Q: The target is an FHA domain-containing protein from a Hydrogenedentes bacterium: MRYVKVCPRCGHQNDEFAESCERDGEFLGMVPASIAPDTTPESAGTSAGEPGSSDRAEDQSQAEPACGTIQALYLETESGTAYEIRSGWVIGQAHPTSAAQVQLSGLAGLNYVHRSHCQFEFRPDGWHVIAVAQPEYTNPTFVNQTRLMPGQTALLRNGDRLVLANVPLTVRILEV

The starting antibody Fv, numbered sequentially along each chain, is: VH: QVQLVQSGAEVKKPGASVKVSCKASGYTFTEDNMHWVRQAPGQGLEYMGWIDPDDGETNYAQKFQGRVTMTRDTSISTVYMEVRRLRSDDTAVYYCATIGIGRSVWGQGTLVTVSS VL: DIVMTQSPSSLSASVGDRVTITCRASQNIDIFVHWYQHEPGKAPKLLIYAANNLQGGVTSRFSGSGSGTDFTLTISTLQPEDFATYYCLQTRYDIPTFGGGTKVDIK

In silico complex, binder last:
């Protein structure tokens, strides 16, 4: 079992003590280390079923985002205000005791939004949102009108509607 | 189990005030807004306003601005709704409720009758 | 305030009928509409939340649809316990508003 820092911009797995992503230079000093999924080293004879042998342009159009692709996640309000999201960040209603990295204020419907409503992770297959379970009742997180049960995750795509209880946001995923 | 228990029925004269209580149990009182809804005889449901029990913030429907006051006492997990300058068309059953997204718990209702 | 126009205001139906009730918002309220059942002498009961989500413990005979300004509640096979008044409620803005109600009576 080894720990890694997953780059919030490109998803590259870096050393658990890295200060910057070896792939894209993104600052990792505030990124928590997490347990690495079992991955085949690129030099270790993953001989059977190597998908990287298919580098055709068609694969690019059909493939999940690969490590090394820069994907920035923003959440856009109805007014056009955009919030940048980093991997591991939590979003919720603004409150003096909140530890959320993104604290929403000035929006209609925020009284239904938890202080820690949902969390985001950049994974090998792209950006995911996790509905954060609450101690008593968990107000819903919706992705395109589908409720995530507490603790459930969903893959996000550009243009998806993310609804935090009663507050709608548009998912913006930008490749660079 | 979440319960909302309201004070008993009241009979008032026009011009008087009425204060209805709603005692909550079975959840953390300060975590949900308390909503008030009424239904006059032969009429539909009418939304009145909400109170945040944590800080006492209130928001009233335009029709009730200036006549309705909502307060709470966190030591006994109770909200109060007061209607002043009562008119005969304020005769209704008044409900308190926790209205969340996918959560709905209502009090039993309080009949307020305004008659001369 | 957002006006919720509910239609019809009443209808008569038989057990086994399919019933459709509509609600139109005066402006875009996204998916933030909820459907309640109200029987005389009882508190209102939540059936559908956020346009099309069935509340826990509610029979699957009830379904909801719509987004934006037009919303529908459907009862697929009306049962004796379904004779009640139905309300839509919008929560998109600071003050929720109810529709005028639809009374479903036995034919």
């Amino acid at each position: 079992m080894r720990y890694v820092k997953v780059c919030p911009r490109c998803g590259h797995q870096n050393d658990e003590f890295a200060e910057s992503c070896e792939r894209d230079g993104e600052f990792l000093g505030m990124v928590p280390a997490s347990i690495a999924p079992d991955t085949t080293p690129e030099s270790a004879g993953t001989s059977a079923g190597e998908p990287g042998s298919s580098d055709r342009a068609e694969d690019q159009s059909q493939a999940e985002p690969a490590c090394g692709t820069i994907q920035a996640l923003y959440l856009e309000t109805e007014s056009g205000t955009a919030y940048e999201i980093r991997s591991g960040w939590v979003i919720g209603q603004a409150h003096p005791t909140s530890a959320a990295q993104v604290q929403l204020s000035g929006l209609a419907g925020l009284n239904y939004v938890h202080r820690s409503h949902c969390q985001f992770e950049f994974r090998p297959d792209g950006w995911h949102v996790i509905a954060v379970a609450q101690p008593e009742y968990t107000n819903p997180t919706f992705v395109n009108q589908t409720r995530l049960m507490p603790g459930q995750t969903a893959l996000l795509r550009n243009g998806d509607r993310l609804v935090l209880a009663n507050v709608p946001l548009t998912v913006r995923i930008l490749e660079v | 189990q979440v319960q909302l228990v309201q004070s008993g029925a009241e009979v008032k004269k026009p011009g008087a005030s009425v204060k209805v209580s709603c005692k909550a149990s079975g959840y953390t009182f300060t975590e949900d807004n308390m909503h008030w809804v009424r239904q006059a005889p032969g009429q539909g449901l009418e939304y009145m306003g909400w109170i945040d029990p944590d800080d006492g913030e209130t928001n009233y429907a335009q029709k009730f601005q200036g006549r309705v006051t909502m307060t709470r006492d966190t030591s006994i997990s109770t909200v109060y709704m007061e209607v002043r300058r009562l008119r005969s068309d304020d005769t209704a059953v008044y409900y308190c409720a926790t209205i969340g997204i996918g959560r709905s718990v209502w009090g039993q209702g309080t009949l307020v009758t305004v008659s001369s | 305030d957002i006006v919720m126009t509910q239609s019809p205001s009443s209808l008569s139906a038989s057990v086994g009928d399919r019933v459709t009730i509509t609600c139109r918002a005066s402006q875009n309220i996204d998916i933030f509409v909820h459907w309640y059942q109200h029987e005389p002498g009882k508190a209102p009961k939540l059936l559908i939340y956020a346009a099309n989500n069935l509340q826990g413990g509610v029979t699957s005979r009830f379904s909801g649809s719509g987004s934006g300004t037009d919303f529908t509640l459907t009862i697929s096979t009306l049962q004796p316990e379904d004779f009640a008044t139905y309300y839509c409620l919008q929560t998109r803005y600071d003050i929720p508003t109810f529709g005028g109600g639809t009374k479903v009576d036995i034919k």

A: Every structure and binding effect discussed here is a computed prediction, not a measurement.

Q: In the first trial, is heavy E31D + heavy I101D expected to keep, gain or lose binding?

A: It is expected to lose a great deal, so the starting design stays. Heavy I101 originally nestles against target Y112, P140, F142, A165 and N166, while heavy E31 lies near the like charge of target E136. The variant cannot be placed reliably on the target. Burying an aspartate among largely nonpolar groups is a plausible cause, but neither mutation is tested alone.

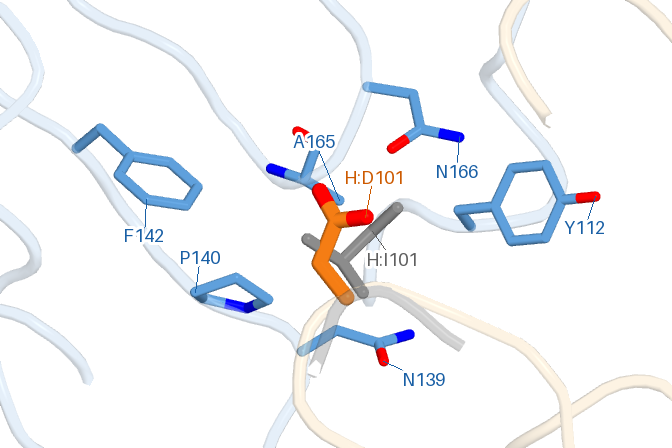
Heavy I101D is shown with target Y112, P140, F142 and N166, the old side chain in gray, the new in orange and the target in blue. Dashes in these pictures mark polar contacts in a single prediction; a bond that most other predictions lack is treated as absent in the text.

Q: Does light I31M + light Q55A improve binding, or is it a liability?

A: It improves predicted binding, and both mutations carry forward. In CDR-L1, light I31 rests against target Q145, whereas methionine reaches target F142 and V163. Light position 55 makes no lasting contact either way. Heavy I101 loses target F142, and heavy G102 loses its backbone hydrogen bond to target Y137. Flexible methionine may suit this hydrophobic patch, though the gain belongs to the pair.

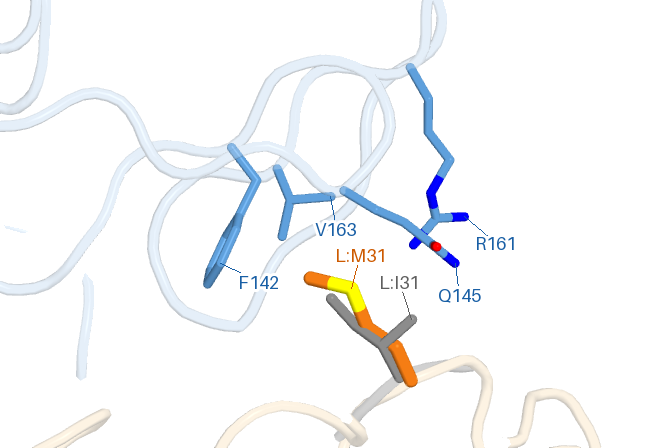
Light I31M is shown near target F142, Q145 and V163, with the old binder laid onto the new pose.

Q: Which binds more tightly, heavy G102S + light F32Y or the best design so far?

A: The best design so far, by a wide predicted margin. There, heavy G102 in CDR-H3 grazes target Y137, and light F32 lies against target V163, N166 and P168. The variant has no dependable bound arrangement. Serine might restrict the loop, or the tyrosine hydroxyl might fit poorly, but this trial cannot separate them.

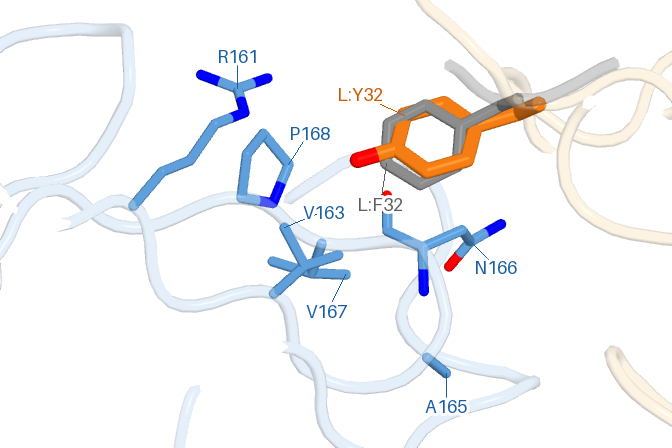
Light F32Y is shown with target V163, N166 and P168.

Q: Suppose I claim that heavy P53A makes a better binder. Do you agree?

A: I disagree; it is predicted to be about equal and is set aside. Neither proline nor alanine at this CDR-H2 position steadily touches the target. Nearby heavy W50 gains contact with target N111, without evident benefit.

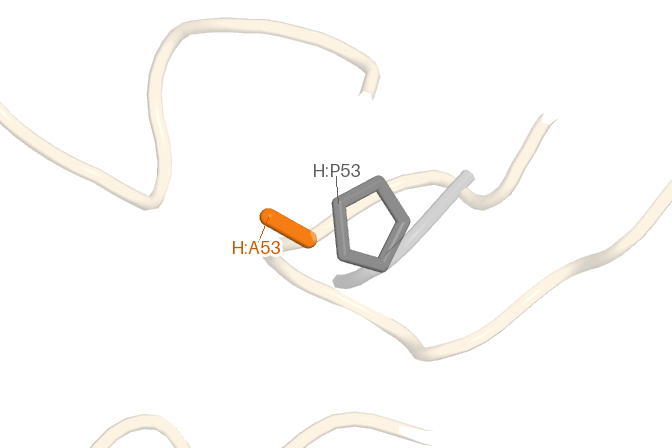
Heavy P53A is shown, with no target residue close enough to draw.

Q: Is it true that light R92W would impair recognition of the target?

A: True, modelled recognition is impaired, so arginine stays. Light R92 in CDR-L3 forms a salt bridge with target E78, while tryptophan leans against target E78 and P168. The bulky, rigid ring may be an awkward neighbor for that acidic side chain.

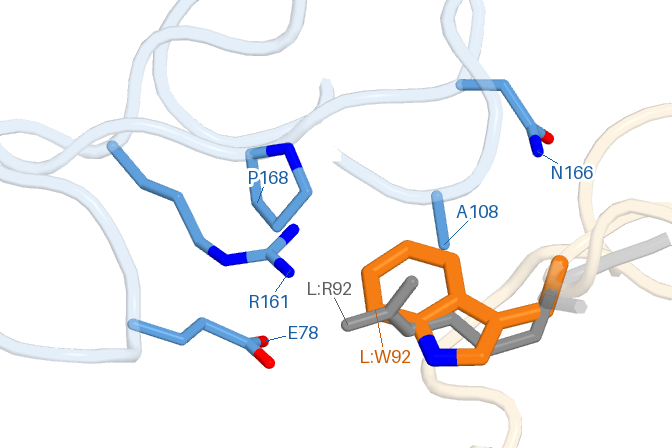
Light R92W is shown with target E78 and P168.

Q: If we swap in light P96D, does the binder hold on any differently?

A: Yes, it is predicted to hold on better, and the mutation is kept. Proline in CDR-L3 only brushes target Y112, whereas aspartate sits against it and forms a hydrogen bond. A carboxylate is a good partner for a tyrosine hydroxyl, which probably helps. Heavy H35 also meets target Y112, heavy N33 bonds to the backbone of target N111, and heavy Y27 replaces heavy R103 against target Y137. Light Y49 loses target F142.

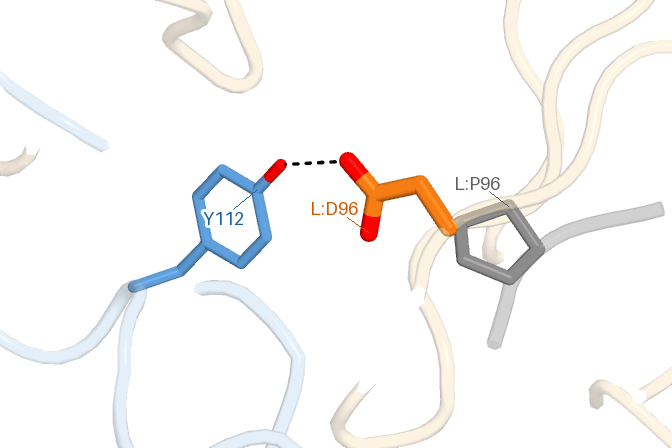
Light P96D is shown with target Y112.

Q: Should I expect heavy T98F to keep, gain or lose binding?

A: It is expected to gain binding, and it joins the best design so far. Neither residue at this CDR-H3 position makes a stable target contact, so direct contacts don't explain the gain. Elsewhere, heavy Y27 shifts from target Y137 to E136, and heavy D32 eases away from target Y137. Heavy E31 settles against target R115 and hydrogen-bonds to its backbone, as heavy T30 loses its bond to that residue. The larger side chain may reposition neighboring CDR-H1.

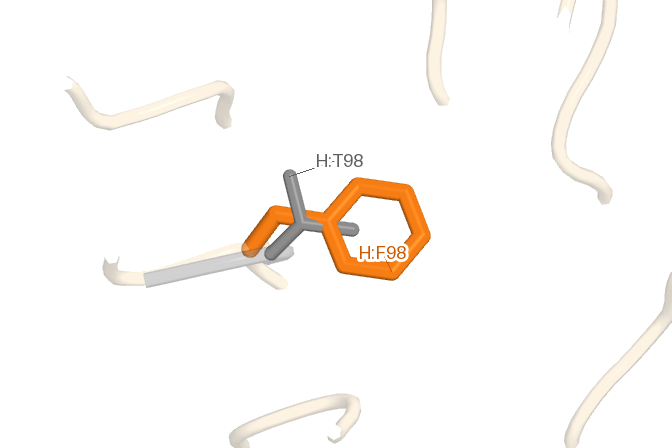
Heavy T98F is shown, with no target residue near enough to draw.

Q: Is heavy D52W an improvement or a liability?

A: Neither; it is computed to be neutral, and aspartate stays. This CDR-H2 position trades a salt bridge with target R115 for packing against target Q93 and N111. The broad ring may roughly repay the lost charge pairing.

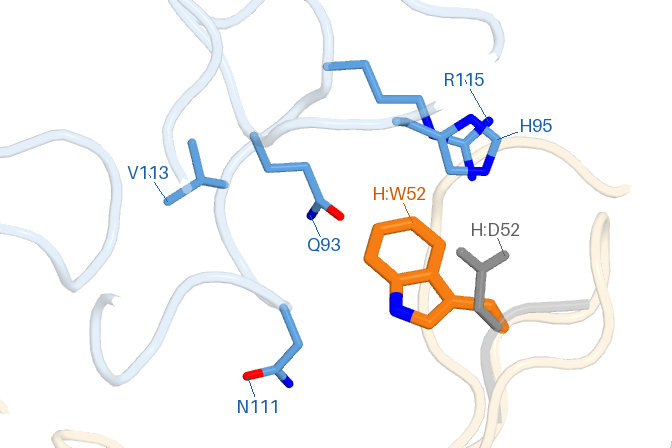
Heavy D52W is shown with target Q93, N111 and R115.

Q: Between heavy N33S and the best design so far, which binds more tightly?

A: Neither; their predicted binding is equivalent, so asparagine remains. Heavy N33 in CDR-H1 hydrogen-bonds to the backbone of target N111, which the shorter serine hardly reaches. Light T91 also loses a hydrogen bond to target N166, and light Y93 parts from target A108. These contacts appear dispensable here.

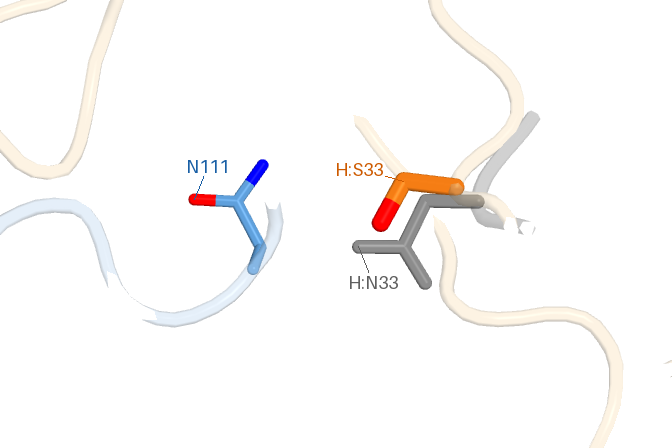
Heavy N33S is shown with target N111.

Q: Say that heavy D32E + light F32R binds better than the best design so far. Agree or disagree?

A: Disagree; it is predicted to bind far worse and is dropped. Heavy position 32 stays marginal, skimming target H114 and Y137 instead of H114 and E136. Light R32 gives up target V163, keeps target N166 and P168, and adds a salt bridge to target E78 and a hydrogen bond to the target N166 backbone. Heavy D52 and D54 pick up target H95, but light M31 loses target F142 and heavy E31 loses target R115. The new polar links may not replace the hydrophobic packing, although neither mutation can be blamed alone.

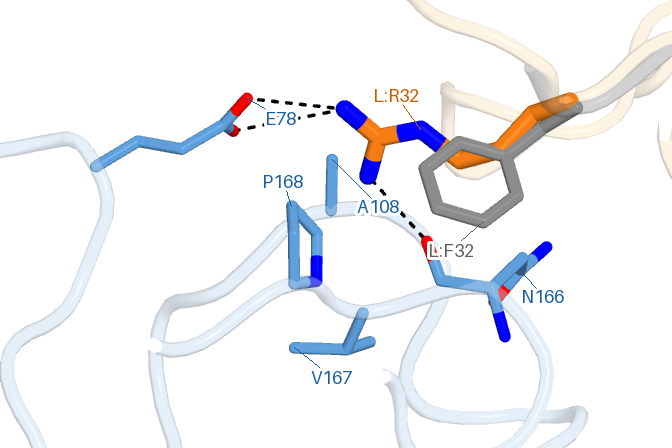
Light F32R is shown near target E78, N166 and P168, with the old binder laid onto the new pose.

Q: Would light F32Y on its own impair recognition?

A: Yes, predicted recognition is impaired, so phenylalanine stays. Tyrosine retains target V163 and N166 but loses target P168, and neighboring light M31 loses target V163. Since the only addition is a hydroxyl, this patch seems to tolerate little extra polarity or length. That may also account for part of the earlier loss alongside heavy G102S.

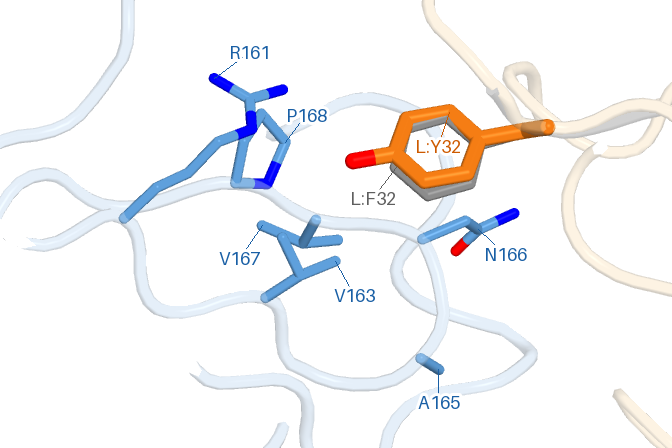
Light F32Y is shown with target V163, N166 and P168.

Q: With heavy D54Y swapped in, does the hold on the target change?

A: Not really; the modelled hold is the same, and the mutation is left out. Aspartate in CDR-H2 forms a salt bridge with target R115, while tyrosine lies along target H95, P96 and T97. Nearby contacts reshuffle: heavy T30 engages target R115 in place of heavy E31, heavy D52 bonds to target H95, and heavy N33 loses its bond to target N111. The exchanges seem to cancel.

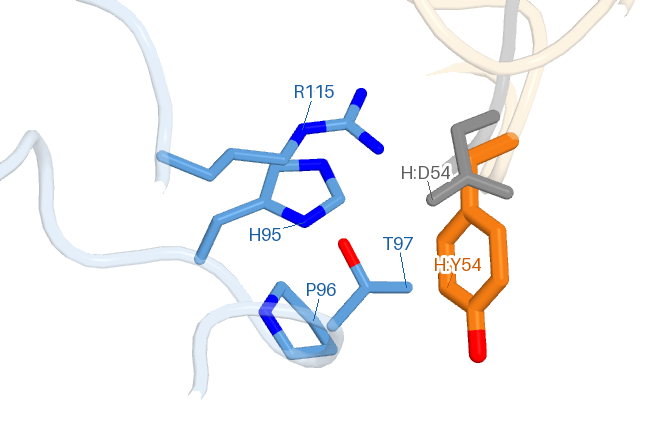
Heavy D54Y is shown with target H95, P96, T97 and R115.

Q: Is heavy I99V likely to keep, gain or lose binding?

A: It is expected to keep it, and isoleucine stays. Both side chains only graze target Y112 from CDR-H3, so one methyl group probably matters little. Heavy E31 gains a salt bridge to target R115 and heavy G102 a backbone bond to target Y137, while heavy I101 trades packing against target N139 for A165 and light T91 loses a bond to target N166.

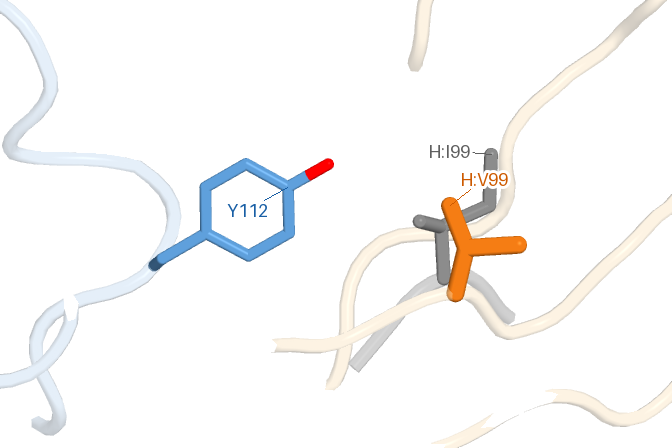
Heavy I99V is shown with target Y112.

Q: Does heavy Y27R help binding or hinder it?

A: Neither; the prediction is neutral, so it is not adopted. Tyrosine in CDR-H1 rests on target E136, whereas arginine scarcely touches it. Despite the opposite charges, no salt bridge appears.

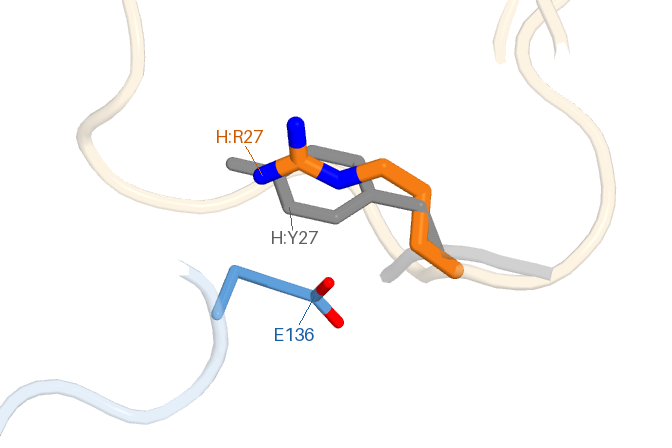
Heavy Y27R is shown with target E136.

Q: Which is the tighter binder, heavy G26W or the best design so far?

A: Neither; they are computed to be equivalent, and glycine remains. Heavy G26 in CDR-H1 lightly touches target E136, while tryptophan finds no consistent partner, so its bulk apparently goes unused. Heavy E31 gains a hydrogen bond to target H114 without changing the outcome.

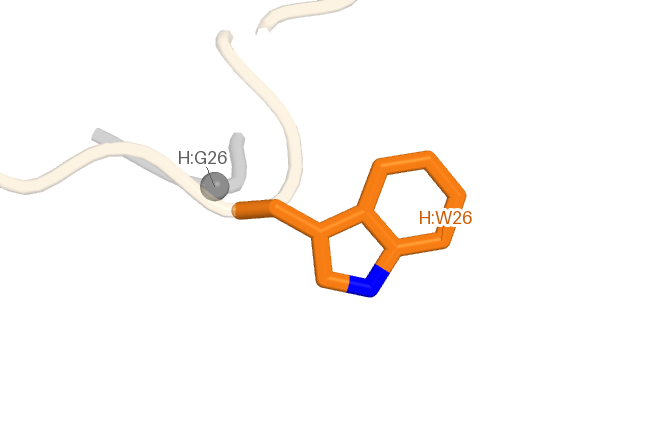
Heavy G26W is shown, with no target residue within drawing range.

Q: Would you agree that light R92M gives a better binder?

A: No; predicted binding is about equal, and arginine is retained. Methionine loses the salt bridge to target E78, but its backbone hydrogen-bonds to that of target G109. Heavy V2 and R103 also engage target E136, the latter through a salt bridge. The bridge to target E78 thus looks replaceable, suggesting that tryptophan's earlier penalty involves its shape.

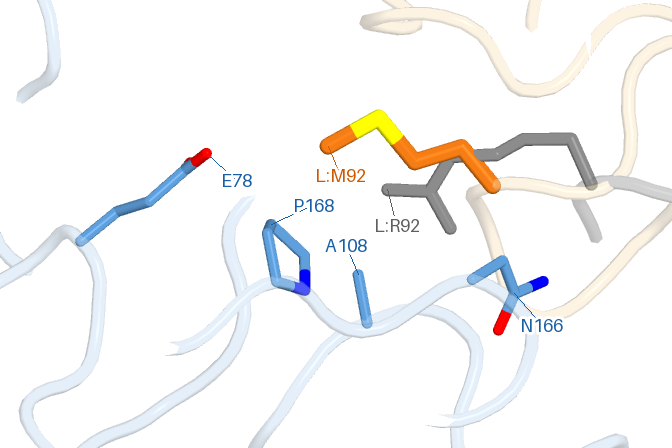
Light R92M is shown with target E78, A108, N166 and P168.

Q: Which design is best overall?

A: The one carrying heavy T98F + light I31M + light Q55A + light P96D, predicted to bind far better than the start through a confidently modelled interface: VH: QVQLVQSGAEVKKPGASVKVSCKASGYTFTEDNMHWVRQAPGQGLEYMGWIDPDDGETNYAQKFQGRVTMTRDTSISTVYMEVRRLRSDDTAVYYCAFIGIGRSVWGQGTLVTVSS VL: DIVMTQSPSSLSASVGDRVTITCRASQNIDMFVHWYQHEPGKAPKLLIYAANNLAGGVTSRFSGSGSGTDFTLTISTLQPEDFATYYCLQTRYDIDTFGGGTKVDIK

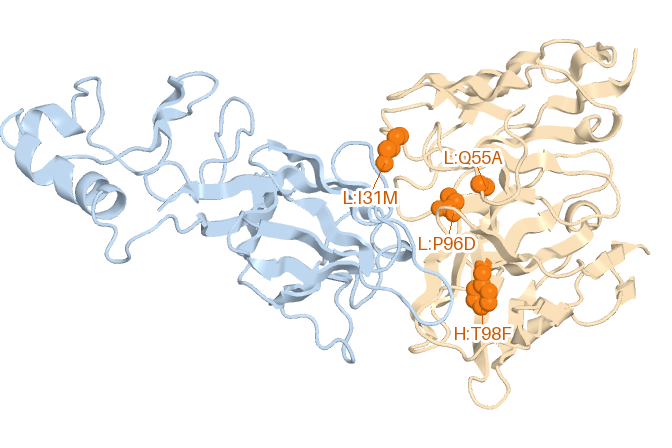
The whole final complex is shown with the target in pale blue, the binder in pale orange and side chains differing from the start as orange spheres.

Q: What does this target want from a binder?

A: The predictions favor hydrophobic packing supported by well-placed polar groups. That means aliphatic heavy I101 against target Y112, N139, P140 and N166, flexible light M31 against target F142 and V163, and the plain aromatic ring of light F32 against target V163, N166 and P168. They also favor a hydrogen-bond acceptor, light D96, beside target Y112, and phenylalanine at heavy 98, which presumably acts indirectly.

Heavy D52 and D54 pair with target R115, and light R92 with target E78, but each salt bridge can individually be exchanged for other contacts at little predicted cost. The mutations tried at heavy 26, 27, 33, 53 and 99 offer no advantage. The predictions argue against tyrosine at light 32 and tryptophan at light 92, and, less certainly because the evidence comes from paired mutations, against charge at heavy 101 or light 32.